The target is a nucleotidyltransferase family protein from Helicobacter. Its site is a helical surface that mixes hydrophobic side chains with polar and charged ones, and the binder is a nanobody.

Target sequence: MRSELYLAYQKTTKGREMTTEQNNILSYLAVLKPELEKVGVTKLGLFGSYAKGNTHHNSDIDIVYEIDFDRFKNTIGGGFKYLVFFDKLQQQIQQQFNTDVDLCDASSMPLDKKETLLQGAIYV

Starting nanobody: EVQLVESGGGLVQPGRSLTLSCAASGFTISDYTMGWYRQAPGKQRELVAAIQGGVTYYADSVKGRFTISRDNAKNSIYLQMNSLRPEDTALYYCAALSLLLMTLYWGQGTQVTVSS

Modelled complex:
């Protein structure tokens, strides 16, 4: 159940509206997420300056994910196939938005580091 | 065999509208992220709209003018293109994303030409 009231409430309580660019990036990630889930991705989100809405022209798009590595290994494969897959995904997103992208695997990140580095992350 | 067959392209004047259709066979579109790509002469191919479940994506250049939709009963997707501009001139491809196979499926495309 998704409501316009919930979306309006979030904008009001945060004190600013999400940008068109934030919404575009988040909607793109949202249409990719079902395919990424098939290969083991369990969380996918935007963090850093783009999630906070304070970008400048040289800002990278910072994307965080978590992954069930056993599922990834059983679908795509392990070892270098993991690196190739996410390198290609990074390149695809960079090409779509014409902006540098950093993919961050937070699967093994300690909780205190998540709270610091991923502050303000928006998950799809 | 997977097939995607696009139709509905043509020559139109700026400001007019077109609806593109894509009929899919060999797979169920509701199981995939479906989208429309376009490629203008001398340019790289770009994703202009995508749909999965109830979620949609639009490239900034077409947002507010283009609408993607899906009809699961006909196993088809559509692209309603309003307020067409000369820069929308391109070959438009229907696409299905399979990250399991690390590939896009698409057809031969349908040409859209916007000129005065």
């Amino acid at each position: 159940m998704r409501s316009e009231l919930y979306l309006a409430y979030q904008k009001t309580t945060k004190g600013r509206e999400m940008t068109t660019e934030q919404n575009n990036i988040l909607s793109y990630l949202a249409v990719l997420k079902p395919e990424l889930e098939k290969v083991g991705v369990t969380k996918l989100g935007l963090f850093g300056s783009y999630a906070k809405g304070n970008t400048h022209h040289n800002s990278d798009i910072d994307i965080v994910y978590e992954i069930d590595f056993d599922r990834f290994k059983n679908t795509i494969g392990g070892g270098f196939k993991y690196l190739v897959f996410f390198d290609k995904l990074q390149q695809q997103i960079q090409q779509q938005f014409n902006t540098d992208v950093d993919l961050c695997d937070a699967s093994s990140m300690p909780l205190d580091k998540k709270e610091t580095l991923l502050q303000g992350a928006i998950y799809v | 065999e997977v097939q995607l067959v696009e139709s509905g392209g043509g020559l139109v004047q700026p400001g007019r509208s077109l609806t593109l259709s894509c009929a899919a066979s060999g797979f169920t579109i509701s199981d995939y992220t479906m989208g429309w790509y376009r490629q203008a002469p001398g340019k790289q191919r770009e994703l202009v709209a995508a749909i999965q479940g109830g979620v949609t994506y639009y490239a900034d250049s077409v947002k507010g003018r283009f609408t993607i939709s899906r009809d699961n009963a006909k196993n088809s997707i559509y692209l309603q293109m309003n307020s067409l501009r000369p820069e929308d001139t391109a070959l438009y491809y229907c696409a299905a994303l399979s990250l399991l196979l690390m590939t896009l499926y698409w057809g031969q495309g349908t040409q859209v030409t916007v000129s005065s």

Numbering is sequential along each chain and follows no antibody scheme. The structures are computed rather than measured, and every effect on binding is a judgment drawn from how a structure predictor rates the interface.

At the start, the binder's CDR1 and CDR2 loops gather around target Val31, while CDR3 reaches target Glu35, Leu36, Thr75 and Phe85. In the binder's framework, Leu47 meets target Tyr28 and Gln96, and Asp60 and Lys63 hydrogen-bond to target Asn24.

## Valine at 100

What does L100V do in CDR3? It is predicted to weaken binding. Binder Leu100 rests against target Thr75, and the shorter valine may not reach as far, although the variant cannot be placed reliably enough to tell. The starting design remains the current lead.

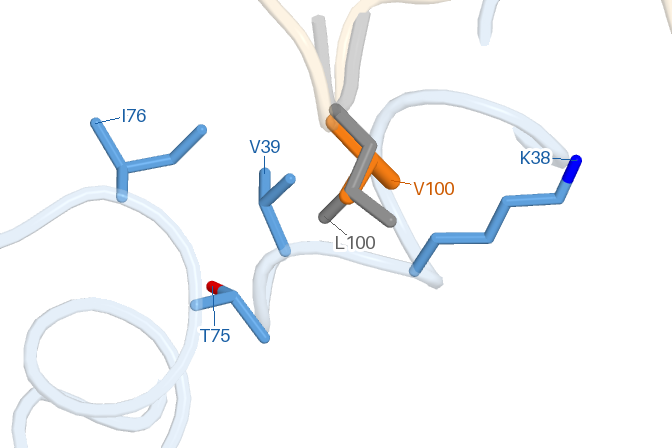
L100V, with the old side chain in gray, the new one in orange, and target Lys38, Val39, Thr75 and Ile76 in blue. Dashes in these pictures mark polar contacts in a single prediction; the text follows the consensus of the predictions, so the two can differ.

## Serine at 55

How does V55S in CDR2 fare? It comes out far behind in the prediction. Binder Val55 lies against target Ala30 and Val31, and the serine variant has no dependable placement. Giving up hydrophobic contact may be costly with the loop as it stands, so the edit is dropped.

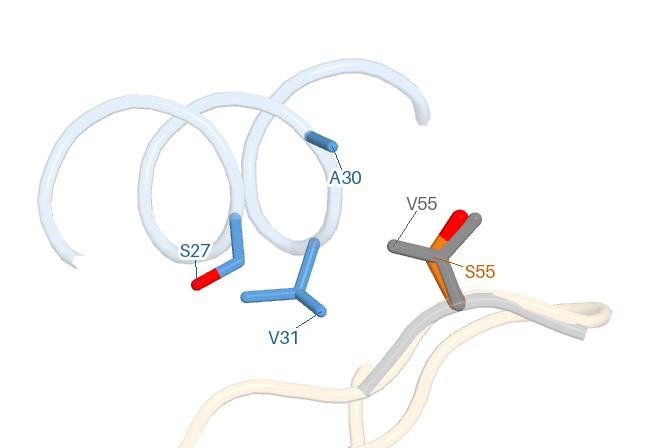
V55S laid onto the earlier design's pose, with target Ser27, Ala30 and Val31.

## Histidine at 32

What happens when Y32H exchanges one ring for another in CDR1? The variant is a poorer predicted binder and is set aside. Binder Tyr32 only grazes target Glu35, and the histidine's position is uncertain, so the contacts do not explain the loss.

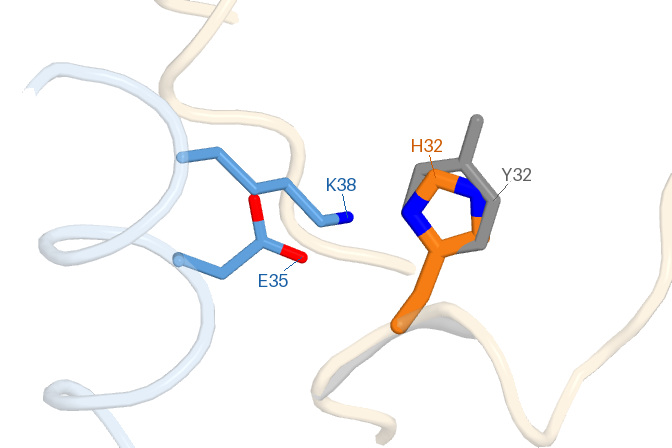
Y32H beside target Glu35 and Lys38.

## Glycine at 52

What if Q52G removes a CDR2 side chain altogether? The modelled interface improves greatly, and this variant becomes the current lead. Binder Gln52 presses against target Val31 and Pro34, whereas glycine only brushes those residues and Ala30. Less contact is better here, perhaps because glutamine crowds a polar amide against a nonpolar patch, or because glycine lets the loop take a more suitable shape.

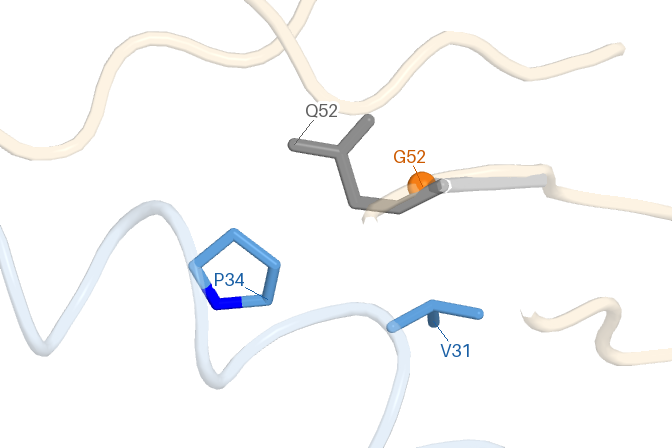
Q52G beside target Val31 and Pro34.

## Valine at 53

What comes of adding a side chain next door with G53V? The edit is predicted to weaken binding sharply, so glycine stays. Binder Gly53 skims target Pro34, and the valine variant finds no clear seat. A branched side chain may collide with the proline ring or restrict the turn of CDR2.

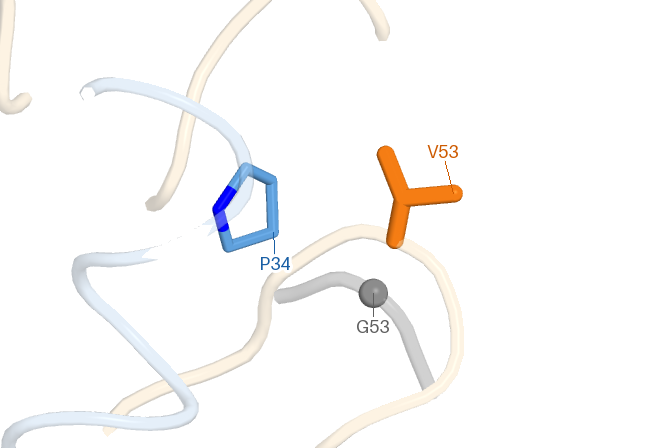
G53V beside target Pro34.

## Arginine at 57

How does CDR2 respond to Y57R? The variant underperforms badly in silico and is discarded. Binder Tyr57 nestles among target Asn24, Ser27, Tyr28, Val31, Gln96 and Phe97, and hydrogen-bonds to Gln96. No trustworthy arrangement emerges with arginine, whose flexible, charged side chain is probably a poor substitute for a flat ring in this partly aromatic patch.

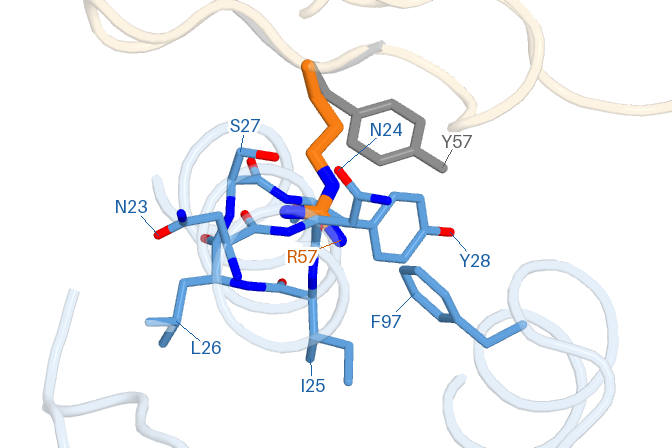
Y57R laid onto the earlier design's pose, with target residues including Asn24, Ser27, Tyr28 and Phe97.

## Phenylalanine at 57

And Y57F, which removes only the hydroxyl? Predicted binding is about unchanged, and the current lead keeps tyrosine. Binder Phe57 still touches target Ser27, Tyr28, Val31, Gln96 and Phe97, but loses the contact with Asn24 and the hydrogen bond to Gln96. Binder Leu47 also stops resting against target Gln96. Read alongside the arginine variant, this suggests that the ring matters much more than its hydroxyl.

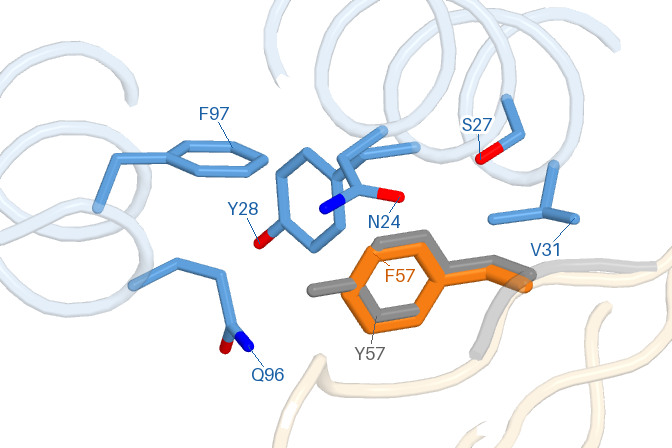
Y57F among target Asn24, Ser27, Tyr28, Val31, Gln96 and Phe97.

## Tryptophan at 50

What does A50W bring to CDR2? The modelled interface deteriorates severely, and alanine is retained. Binder Ala50 already reaches target Val31 with just a methyl group for a side chain. The variant's binding geometry is unresolved, but there is plausibly no room for an indole ring.

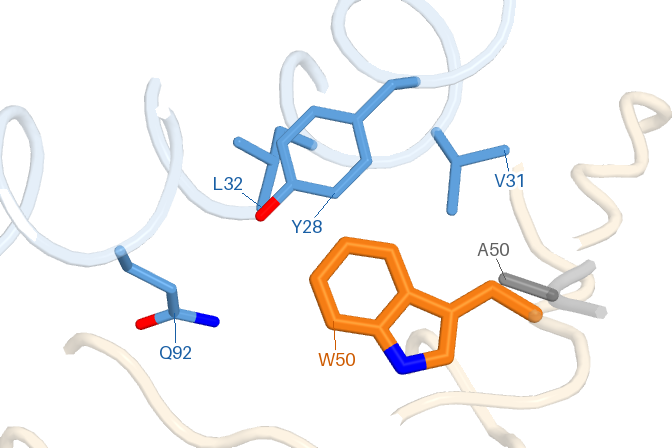
A50W with target Tyr28, Val31, Leu32 and Gln92.

## Isoleucine at 33

How does T33I in CDR1 compare with the current lead? It comes out far behind in the prediction. Binder Thr33 both leans on target Val31 and hydrogen-bonds to its backbone. Isoleucine keeps the branching but is larger and has no hydroxyl, and either difference could explain why the variant cannot be positioned with confidence.

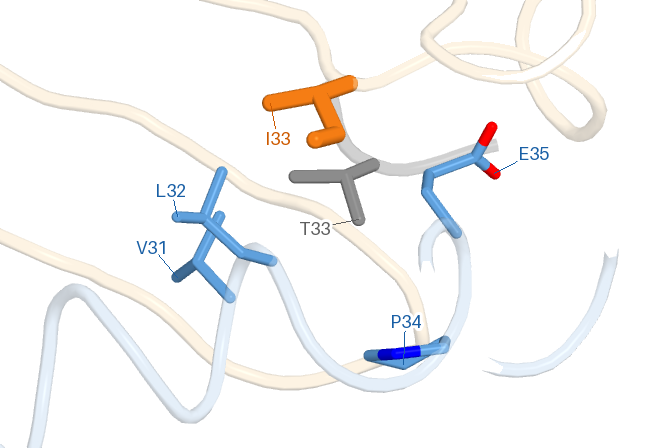
T33I with target Val31, Leu32, Pro34 and Glu35.

## Glutamate at 52

What happens when G52E gives this position a side chain again? The variant is a much poorer predicted binder, so Gly52 stays. Glycine's light touch on target Ala30, Val31 and Pro34 gives way to an ill-defined complex. Glutamine and glutamate both trail glycine, which suggests that a long polar side chain fits poorly here, charged or not.

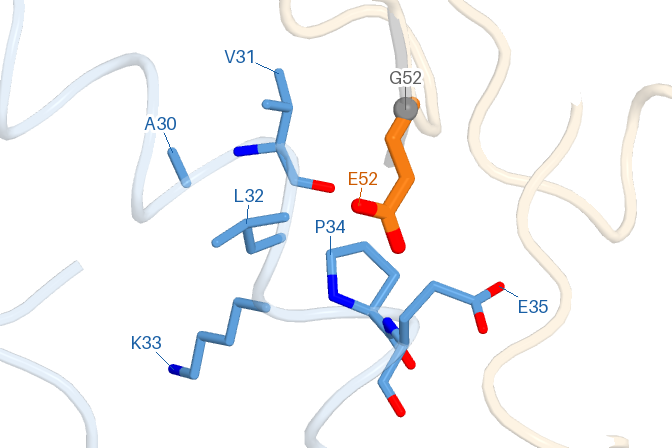
G52E laid onto the earlier design's pose, with target Ala30 through Glu35.

## Aspartate at 33

What is the effect of T33D, which keeps the position small and polar? It is predicted to weaken binding greatly and is not kept. The model offers no firm contacts to replace those of binder Thr33 with target Val31. Charged aspartate cannot donate a hydrogen bond as threonine does, and it may also be repelled by nearby target Glu35.

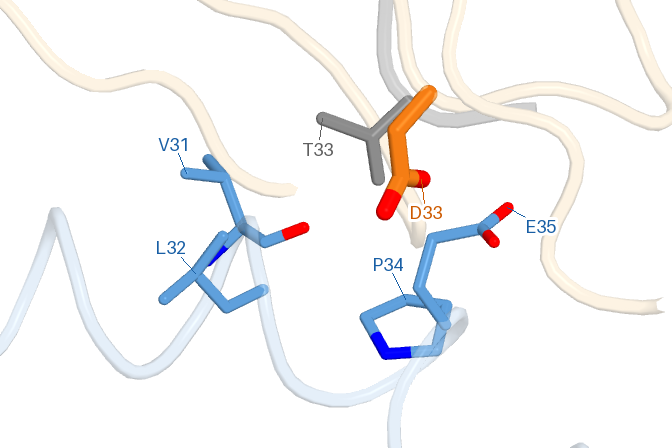
T33D laid onto the earlier design's pose, with target Val31, Leu32, Pro34 and Glu35.

## Lysine at 33

What about a positive charge, with T33K? This variant also underperforms by a wide margin in silico, and its placement is unreliable. Lysine can donate hydrogen bonds, but it is probably too long to copy the close link from binder Thr33 to the backbone of target Val31. Since neither charge helps, fit seems the likelier issue.

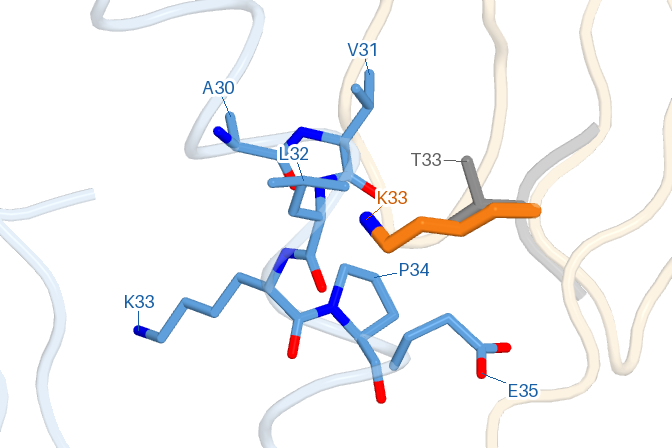
T33K laid onto the earlier design's pose, with target Ala30 through Glu35.

## Glutamate at 99

How does CDR3 take L99E? The modelled interface deteriorates sharply, and leucine stays. Binder Leu99 sits against target Glu35, Leu36 and Phe85, and its backbone hydrogen-bonds to Glu35. The variant yields no convincing complex, possibly because it puts a carboxylate beside both hydrophobic side chains and another negative charge.

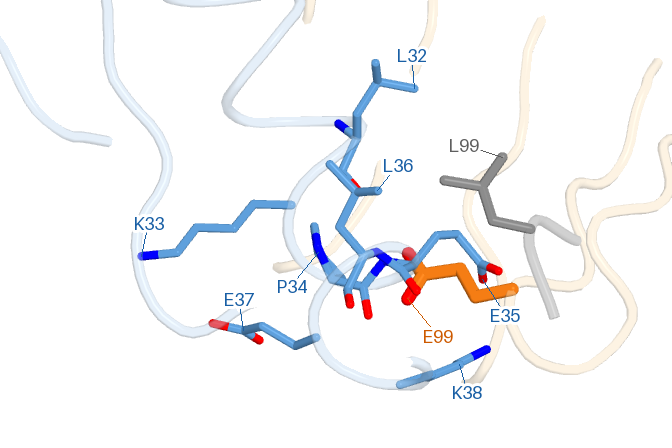
L99E laid onto the earlier design's pose, with target Leu32 through Lys38.

## Asparagine at 97

What follows from L97N, also in CDR3? The variant is a far poorer predicted binder and is dropped. Binder Leu97 lies along target Glu35, whereas asparagine hydrogen-bonds to target Gln92. Binder Ser98 and the backbone of binder Leu100 gain hydrogen bonds to target Glu35, and binder Asp60 now touches target Thr20.

However, hydrogen bonds disappear between the backbone of binder Asp31 and target Lys38, between binder Thr33 and the backbone of target Val31, and between the backbone of binder Leu47 and target Gln96. The nanobody appears to shift as a whole, and its new bonds do not seem to repay the losses.

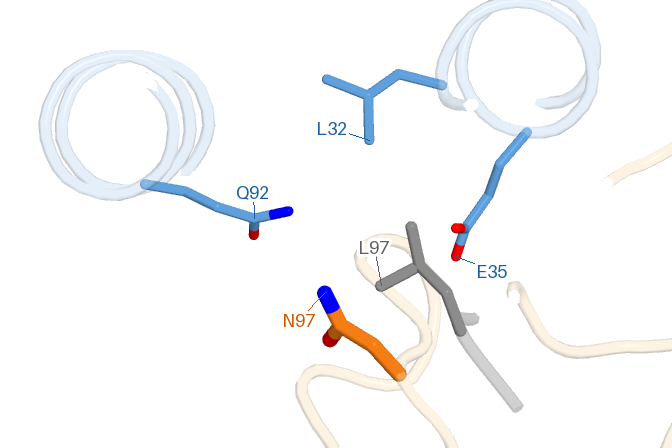
L97N with target Leu32, Glu35 and Gln92.

## Isoleucine at 55

What does the extra carbon of V55I do? It is predicted to weaken binding a great deal, so the current lead stands. Binder Val55 already meets target Ala30 and Val31, and added bulk may hold CDR2 away from the helix. The variant's structure is too uncertain to confirm that.

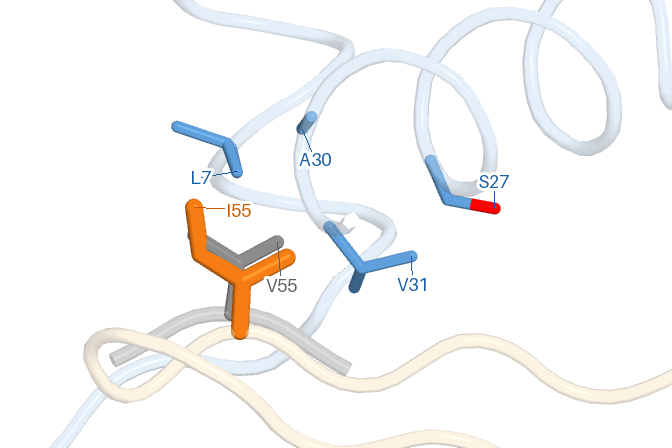
V55I with target Leu7, Ser27, Ala30 and Val31.

## Serine at 55 with Gly52

How does V55S fare now that the binder carries Gly52? It comes out ahead in the prediction and becomes the current lead. Binder Ser55 keeps valine's contact with target Ala30 and gives up the one with Val31, which does not in itself explain the gain.

The same edit falls far behind when binder position 52 is glutamine, so its effect depends on Q52G. One possibility is that glycine lets CDR2 settle in a way that suits a smaller residue at 55.

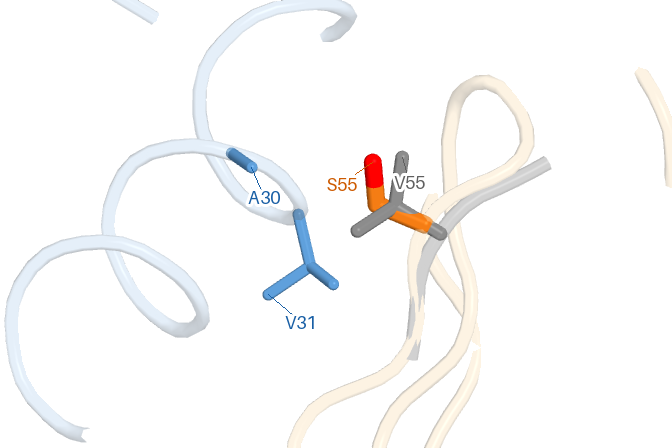
V55S beside target Ala30 and Val31.

## Leucine at 33

Where does T33L leave the design? The variant underperforms heavily in silico, and threonine is retained. Binder Leu33 still touches target Val31 but lacks threonine's hydrogen bond to its backbone. Target Val31 also gains contact with binder Ser55 and loses it with binder Ala50, hinting at a changed seating. Every replacement tried at 33 is consistent with a need for a compact hydrogen-bond donor.

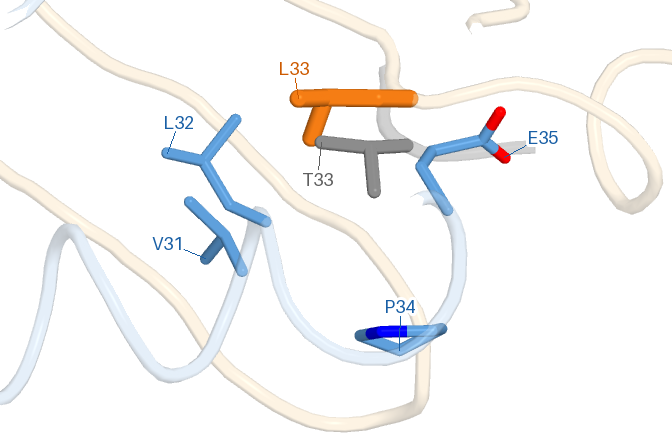
T33L with target Val31, Leu32, Pro34 and Glu35.

## The resulting design

Which design is best overall? It is the one carrying Q52G/V55S, a far better predicted binder than the start, with an interface modelled at moderate confidence.

Final sequence: EVQLVESGGGLVQPGRSLTLSCAASGFTISDYTMGWYRQAPGKQRELVAAIGGGSTYYADSVKGRFTISRDNAKNSIYLQMNSLRPEDTALYYCAALSLLLMTLYWGQGTQVTVSS

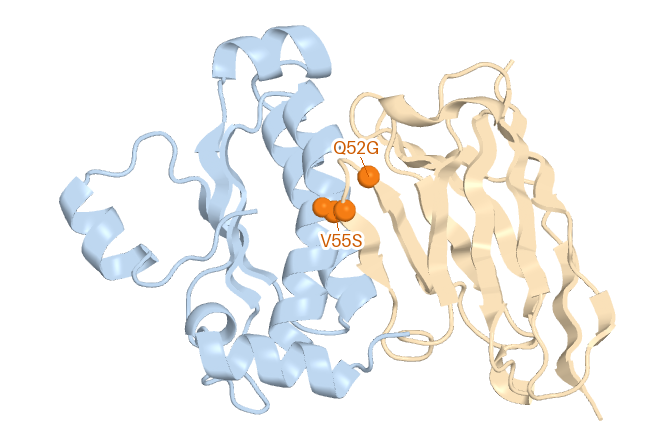
The whole final complex, with the target in pale blue, the binder in pale orange and the side chains that differ from the start as orange spheres.

## What the target wants

What do the predictions favor in a binder? Around target Val31, they favor threonine at binder position 33 to bond with the target's backbone, and an aromatic ring at binder position 57 to meet target Tyr28, Val31 and Phe97. Tyrosine and phenylalanine serve about equally. The other CDR2 positions tested do best small: alanine at 50, glycine at 52 and 53, and serine at 55 provided Gly52 is present.

In CDR3, they favor leucines: Leu97 against target Glu35, Leu99 against target Glu35, Leu36 and Phe85, and Leu100 against target Val39 and Thr75. Binder Asp31, Leu47, Asp60, Lys63 and Met102 complete the modelled interface, though no variant tests them.

The predictions argue against added bulk at binder positions 50, 52, 53 and 55, and against the charged residues tried at 33, 52, 57 and 99. They also disfavor trading the hydroxyl of binder Thr33 for a larger hydrocarbon, and placing histidine at 32, asparagine at 97 or valine at 100.